Mutational analysis of a minibinder against a DUF1934 protein

The target is a DUF1934 domain-containing protein from Eubacteriales.

Target sequence: METIVRKERTAEPPYSLHDAYLMELVPEGDSVRLRFQGGYLRVEDACQVDGDVRITGVDWKFCRAYVLEYQDVLCGNFGSFTGRKMSIPEFLERYPGGTVDVMDEMYGYNQAWLSGFLNYGSKCFEIQLEFSYGGDFCYLLRE

Starting binder sequence: GKSKEERLRSKLEIQLEEAKGQSPEQQKKLRRRFDNFANFAERKGSSVAAIYREFAQKVKELYN

Computed backbone of the complex, before any changes:
Amino acid sequence: METIVRKERTAEPPYSLHDAYLMELVPEGDSVRLRFQGGYLRVEDACQVDGDVRITGVDWKFCRAYVLEYQDVLCGNFGSFTGRKMSIPEFLERYPGGTVDVMDEMYGYNQAWLSGFLNYGSKCFEIQLEFSYGGDFCYLLRE
Amino acid sequence: GKSKEERLRSKLEIQLEEAKGQSPEQQKKLRRRFDNFANFAERKGSSVAAIYREFAQKVKELYN
């Protein structure tokens, strides 16, 4: 049984996705379900809770993934990378089974941005996931 | 019923038990997660910070 908590667009999020393990993005028509291993953190008391996220009213044309495949990062801020910008459906085709360690989350009025590290095979890449949506960003809590 | 702290401990015990079958690399990642949750809990003034520190140490013992 899932308890649904809608994120208010202008309020601080009641849950934190920092250090959450995003295992799968599941398209469901004009919605997407974000599956988390071990859930995420309730901000009010810092307790870990089990749950997923659902974003509804997704505008797929404006949902993007940016994957940075670093080649040559020796020290500091130096190095090179091969970067790839793609739609989220395209991302799912190119990186099947990839998982994301979420490090940062940012929210606009109609946007959610998750950044972190994509684990794909034995490799680890920097990634940004951008979701544009007209519906809601919902926490799907399991009790 | 169980207290908030007891419910959290139960969840962390399950994660600790699962970690025993994982690689040292995965175990280090879990330990860092628990340390980060402890840091967040300290910033919030939450009593659960000590619980996360305890479990981070237990995870550390799996790969040391």
């Amino acid at each position: 049984m899932e308890t649904i908590v809608r994120k208010e667009r202008t309020a601080e999020p009641p849950y934190s996705l920092h250090d959450a393990y995003l295992m799968e993005l599941v398209p469901e028509g004009d919605s997407v379900r974000l599956r988390f291993q071990g859930g995420y953190l309730r901000v009010e008391d810092a307790c870990q809770v089990d749950g997923d996220v659902r974003i509804t009213g997704v505008d797929w044309k404006f949902c993007r993934a940016y994957v940075l495949e670093y080649q040559d990062v020796l020290c500091g801020n130096f190095g090179s990378f091969t970067g790839r910008k793609m739609s989220i459906p395209e991302f799912l085709e190119r990186y099947p089974g990839g998982t994301v360690d979420v490090m940062d989350e940012m929210y606009g009025y109609n946007q959610a941005w998750l950044s972190g590290f994509l684990n794909y095979g034995s490799k680890c890449f920097e990634i940004q996931l951008e979701f544009s949506y007209g519906g809601d960003f919902c926490y799907l809590l399991r009790e | 019923g169980k207290s908030k702290e007891e419910r959290l401990r139960s969840k962390l015990e399950i994660q600790l038990e699962e970690a025993k079958g994982q690689s040292p690399e995965q175990q280090k990642k879990l330990r860092r997660r628990f340390d980060n949750f402890a840091n967040f809990a300290e910033r919030k003034g939450s009593s659960v910070a000590a619980i996360y520190r305890e479990f981070a140490q237990k995870v550390k013992e799996l790969y040391n």

All structures and binding outcomes here are computed, and none has been tested by experiment.

The first variant, L8->Q in binder helix 1, has improved predicted binding. Leucine rests against target Q48, whereas glutamine lies against target C47 and hydrogen-bonds to the Q48 backbone. A polar partner for this strand appears to outweigh the loss of a bond from binder R33 to the target G38 backbone. This variant becomes the parent, the design on which subsequent mutations are made.

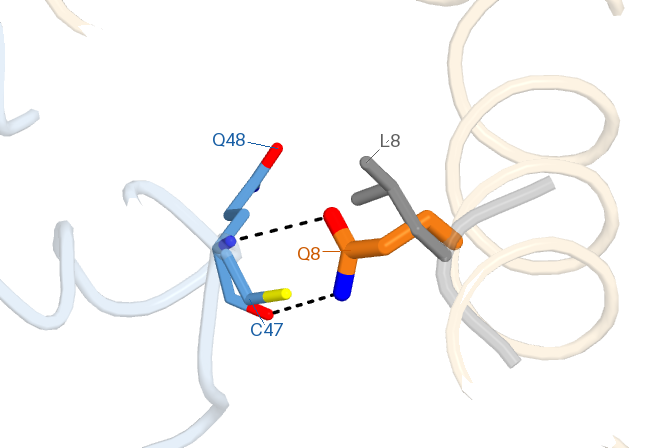
L8->Q beside target C47 and Q48, with the old side chain in gray, the new one in orange and target residues in blue. In every panel, a dashed line is a polar contact in that particular model; the discussion ignores those that don't recur across predictions.

L12->F + L30->S + F40->Y + A41->S has a strongly negative predicted effect. No reliable binding mode emerges. In the parent, F40 covers target L41, V43 and A46, while the other mutated residues only graze the target. Disturbed packing within the binder is possible, but no single mutation can be blamed.

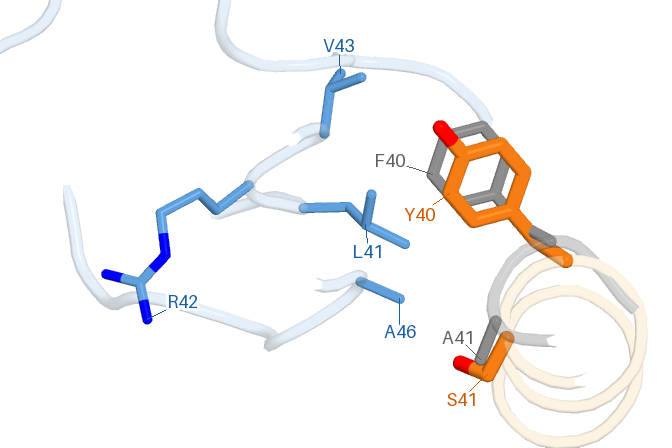
F40->Y and A41->S with target L41, R42, V43 and A46.

With F37->W + R43->E, predicted binding is essentially unchanged, and the parent is kept. Tryptophan in helix 2 meets target L41 and Q48 as phenylalanine does, suggesting room for a larger ring. Neither residue at binder position 43 makes a lasting target contact.

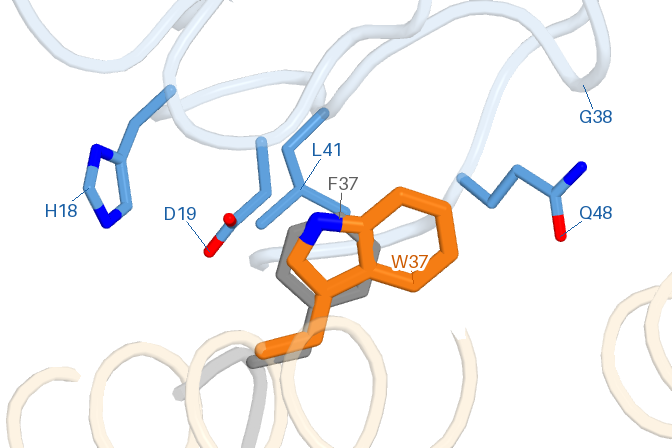
F37->W with target H18, D19, G38, L41 and Q48.

Predicted affinity decreases sharply for K11->E + N36->E. The complex cannot be modelled with confidence. In the parent, K11 forms a salt bridge with target D50 and N36 hydrogen-bonds to target D19. Both mutations place a negative charge near an aspartate, so repulsion is a plausible cause.

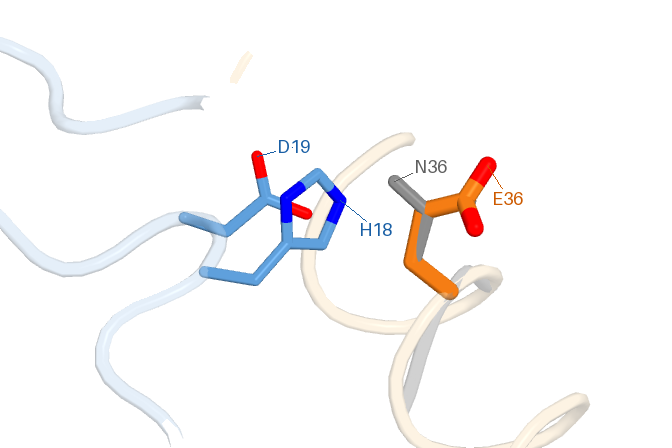
N36->E overlaid on the parent's pose, near target H18 and D19.

S46->A, in a binder loop, leaves predicted binding about the same and is not retained. Alanine cannot make the serine's hydrogen bond to the target D45 backbone. That bond may be dispensable, or offset by new contacts from binder K4, K29 and R33.

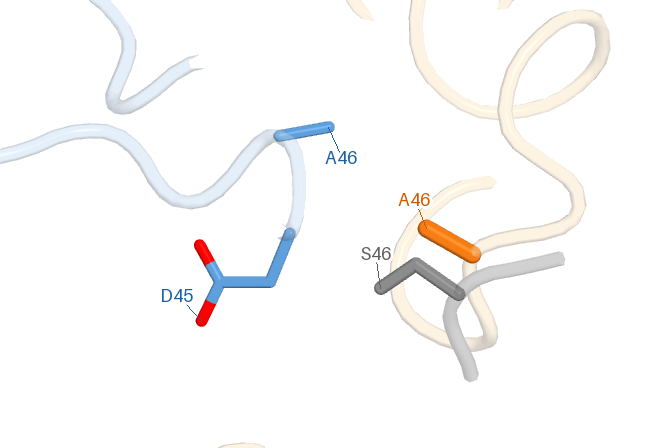
S46->A beside target D45 and A46.

A41->L is predicted to weaken binding greatly. The parent's alanine, in helix 2, only brushes target A46, and the leucine variant has no dependable pose. There may be too little space for a larger side chain, either against the target or within the binder.

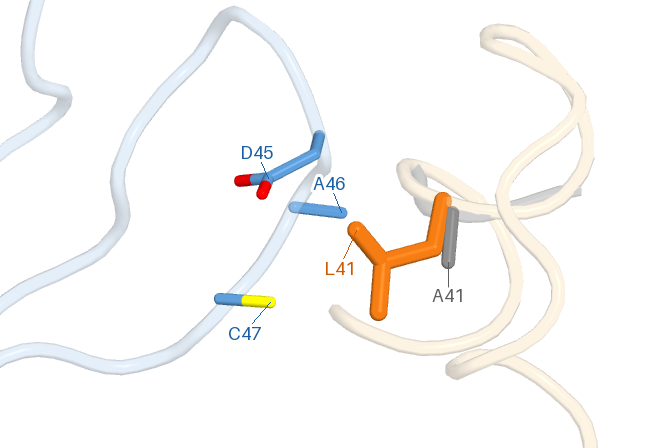
A41->L overlaid on the parent's pose, near target D45, A46 and C47.

For A41->P, the predicted effect is also strongly negative. The binder's placement is again uncertain. Proline lacks the backbone NH needed for helical hydrogen bonding and could distort helix 2, which matters more than alanine's slight contact with target A46 would suggest.

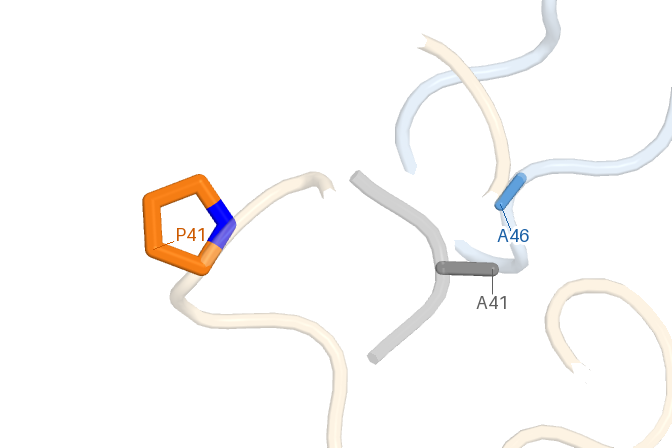
A41->P overlaid on the parent's pose, near target A46.

Q15->R + F37->L reduces predicted binding. Arginine loses the glutamine's hydrogen bond to target Q48 and finds no steady replacement. Leucine still reaches target L41 but, unlike phenylalanine, not Q48, and binder N36 loses its bond to target D19. Poorer coverage of Q48 may contribute, although the mutations are not separated.

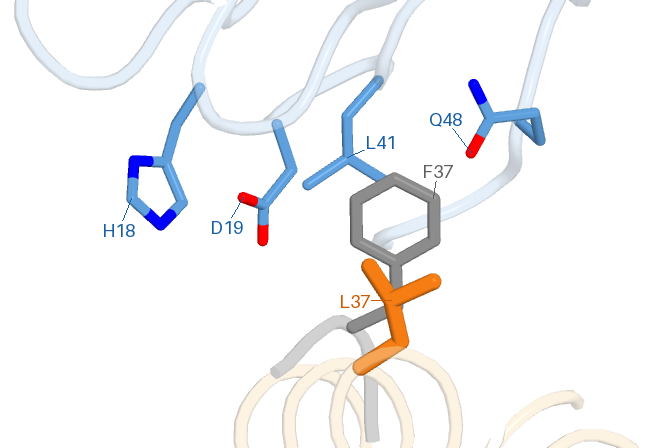
F37->L with target H18, D19, L41 and Q48.

K4->A + Q8->L + E17->K + S46->N causes a large decrease in predicted affinity. Alanine gives up the salt bridge that K4 makes with target D45 in this parent, and leucine cannot bond to the target Q48 backbone. N46 preserves the serine's backbone bond, and position 17 stays off the interface. The losses at positions 4 and 8 are the likeliest explanation.

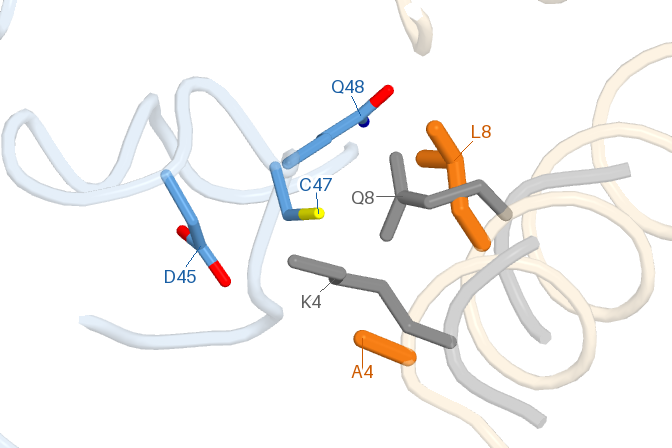
Q8->L and K4->A with target D45, C47 and Q48.

K11->R + F37->W + F40->Y + Y52->F is predicted to strengthen binding and becomes the parent. R11 trades the salt bridge with target D50 for hydrogen bonds to the backbone and side chain of target Q48, and binder Q8 gains a bond to that side chain as Q15 loses one. W37 keeps target L41 and Q48, while binder Y40 keeps L41 and A46 but not V43. In helix 3, F52 stacks against Q48 in place of the tyrosine's backbone bonds to target A46 and Q48. The rearrangement around Q48 may underlie the gain, but no mutation is isolated.

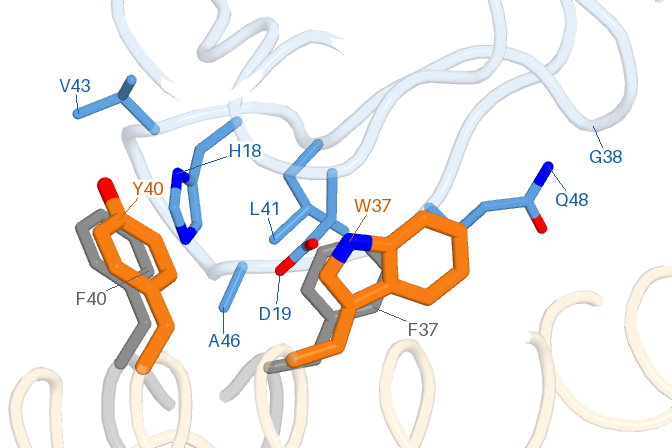
F37->W and F40->Y with target H18, D19, G38, L41, V43, A46 and Q48.

Predicted binding is greatly reduced by K4->W. Lysine lies along target C47, whereas tryptophan contacts target D19 and bonds to its backbone in a shifted pose. Binder Q8 and R11 both lose their bonds to the Q48 side chain, suggesting that the bulky ring favors a poorer arrangement.

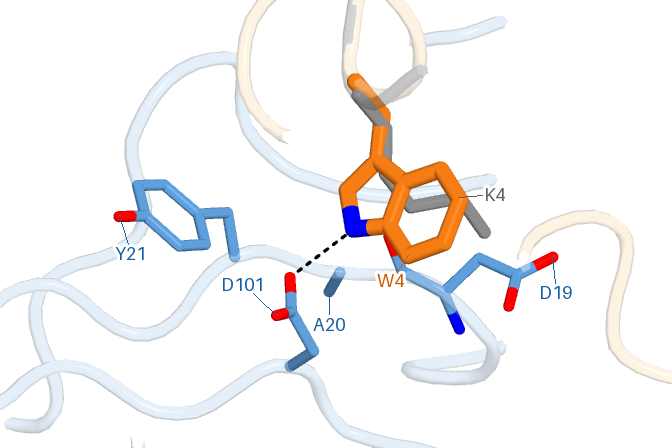
K4->W with the old binder overlaid on the new pose, near target D19, A20, Y21 and D101.

The predicted effect of Q15->M + Q22->M is positive, and both mutations are carried into the parent. Q15 by now only skims target G38 and Q48, whereas methionine settles against G38, where the absence of a side chain may suit a flexible nonpolar group. Loop position 22 remains marginal to target Q37, and binder R33 exchanges a bond to the target D19 backbone for one to the Q37 side chain. The contacts point to M15 without proving its role.

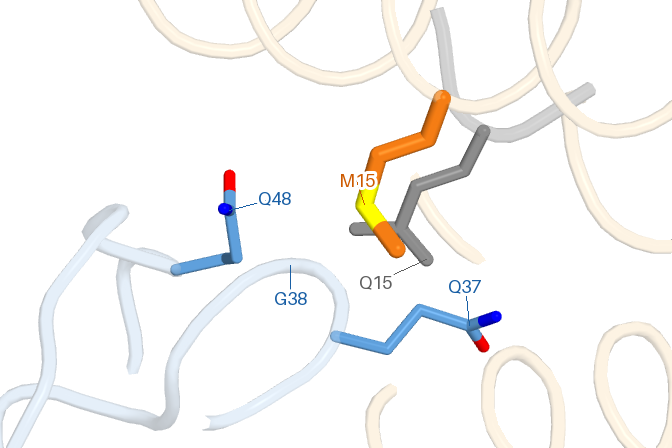
Q15->M with target Q37, G38 and Q48.

M22->F + R33->S is predicted to weaken binding severely. No convincing complex forms. The parent's M22 has little target contact, but R33 extends from helix 2 across target D19 and Y21 and hydrogen-bonds to Q37. Serine is probably too short to do the same, although phenylalanine may also contribute.

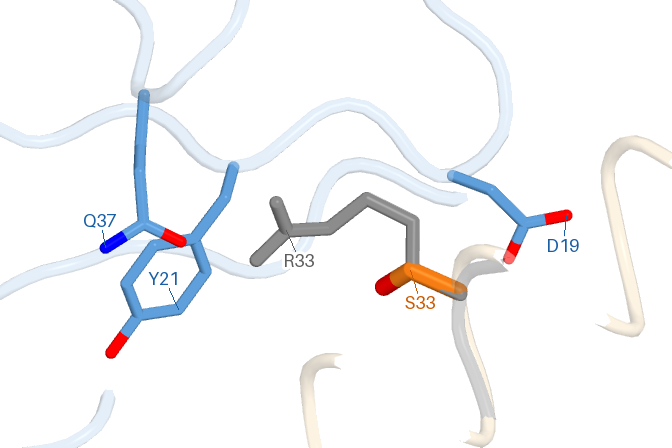
R33->S overlaid on the parent's pose, near target D19, Y21 and Q37.

Predicted affinity falls steeply with K29->E + A41->V. The pose is unresolved. Glutamate reverses the charge of a lysine that pairs with target D101 and bonds to N119, while valine adds a branched side chain where leucine was poorly tolerated. Either could account for the loss.

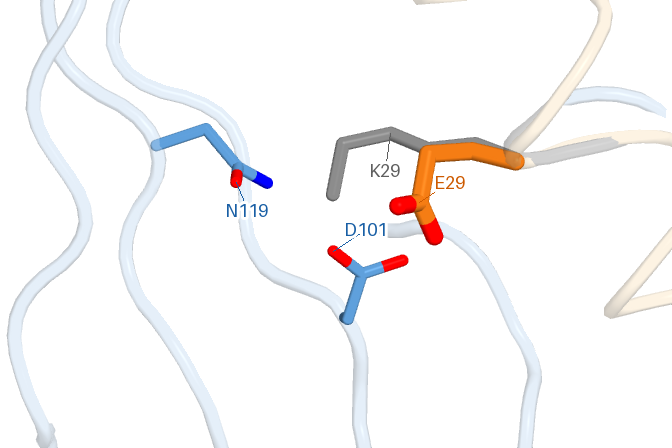
K29->E overlaid on the parent's pose, near target D101 and N119.

R7->L + V48->I makes no appreciable difference to predicted binding, so the parent stands. Position 7 has no persistent target contact with either residue. In helix 3, isoleucine keeps the valine's contact with target C47 but not A46, and binder K4 gains a salt bridge with target D45. These changes may balance.

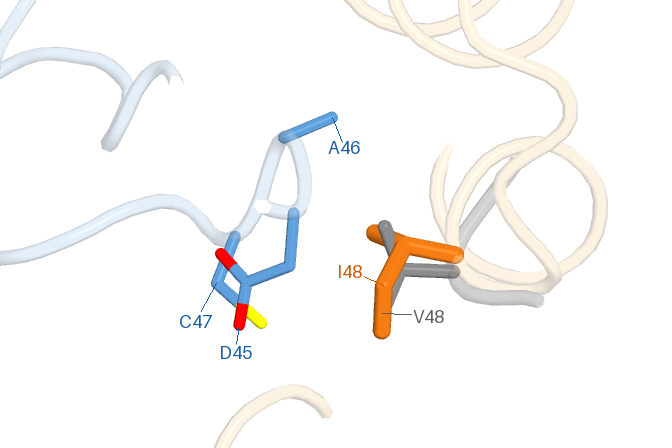
V48->I with target D45, A46 and C47.

W37->H has a large negative predicted effect. Histidine retains the contact with target L41 but not Q48. Binder R11 turns to target D50, losing its hydrogen bonds to Q48, and Q8 loses its bond to the Q48 side chain. A large hydrophobic ring thus seems to support the neighboring polar contacts in a way the smaller, polar imidazole cannot.

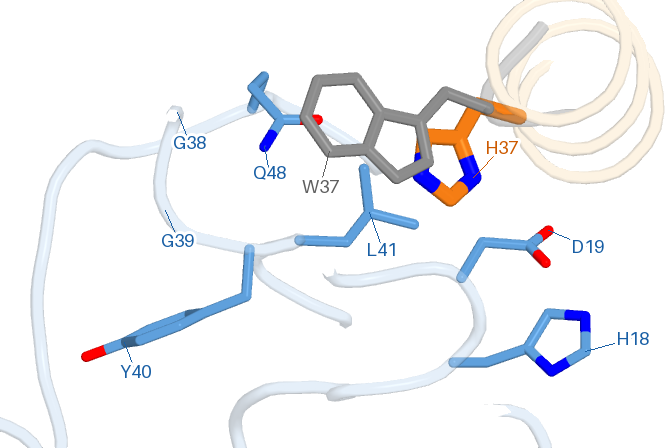
W37->H with target H18, D19, G38, G39, Y40, L41 and Q48.

With F52->M, predicted binding is reduced. Phenylalanine sits against target L41 and Q48, whereas methionine makes only glancing contact with these and with A46 and C47. A flat, rigid ring apparently fills this space better than a flexible chain.

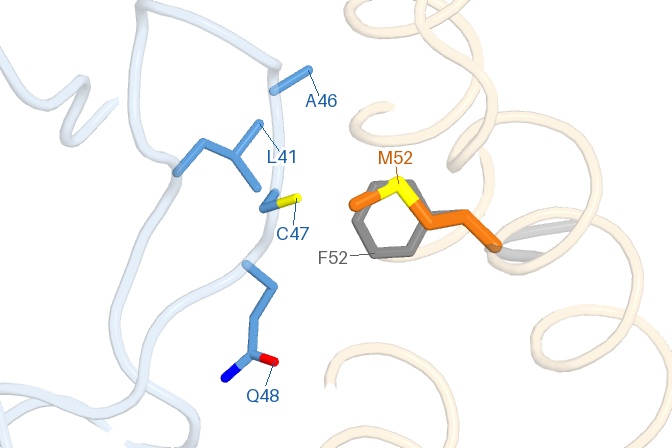
F52->M with target L41, A46, C47 and Q48.

Q8->N + N36->T lowers predicted affinity substantially. The shorter asparagine keeps the bond to the target Q48 backbone but loses the side-chain bond and the packing against C47 and Q48. Threonine preserves the asparagine's contacts with target D19, while binder R33 loses its bond to the Q37 side chain. Insufficient reach at position 8 is the likelier cause, though it is not tested alone.

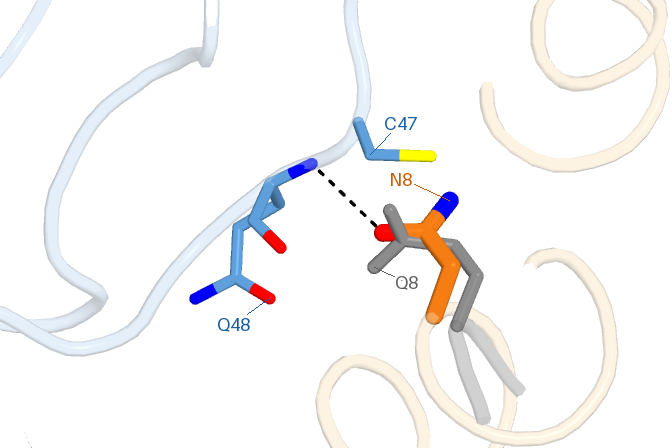
Q8->N beside target C47 and Q48.

The best design overall carries L8->Q + K11->R + Q15->M + Q22->M + F37->W + F40->Y + Y52->F. Its predicted binding is greatly improved over the start, and its interface is modelled with confidence.

Final binder sequence: GKSKEERQRSRLEIMLEEAKGMSPEQQKKLRRRFDNWANYAERKGSSVAAIFREFAQKVKELYN

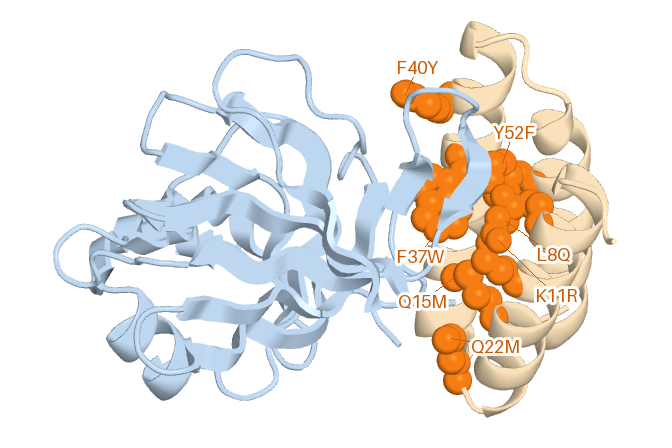
The final complex, with the target in pale blue, the binder in pale orange and side chains that differ from the start as orange spheres.

The predictions favor a binder that surrounds target Q48 with both hydrogen bonds and aromatic packing. Long polar side chains at binder positions 8 and 11, here glutamine and arginine, engage its backbone and side chain. A large hydrophobic ring at 37 and an aromatic ring at 52 cover target L41 and Q48, and another ring at 40 covers L41 and A46. Around this center, the favored design places M15 on target G38, K29 at D101 and N119, R33 across D19, Y21 and Q37, and a neutral polar residue at 36 beside D19. Positions 7, 43, 46 and 48 appear more tolerant.

The predictions argue against tryptophan at binder position 4, histidine at 37, methionine at 52, and leucine or proline at 41, where alanine is best kept despite its minimal target contact. On the weaker evidence of combined mutations, they also disfavor shortening positions 8 or 33 and placing acidic residues at 11, 29 or 36, near the target's aspartates.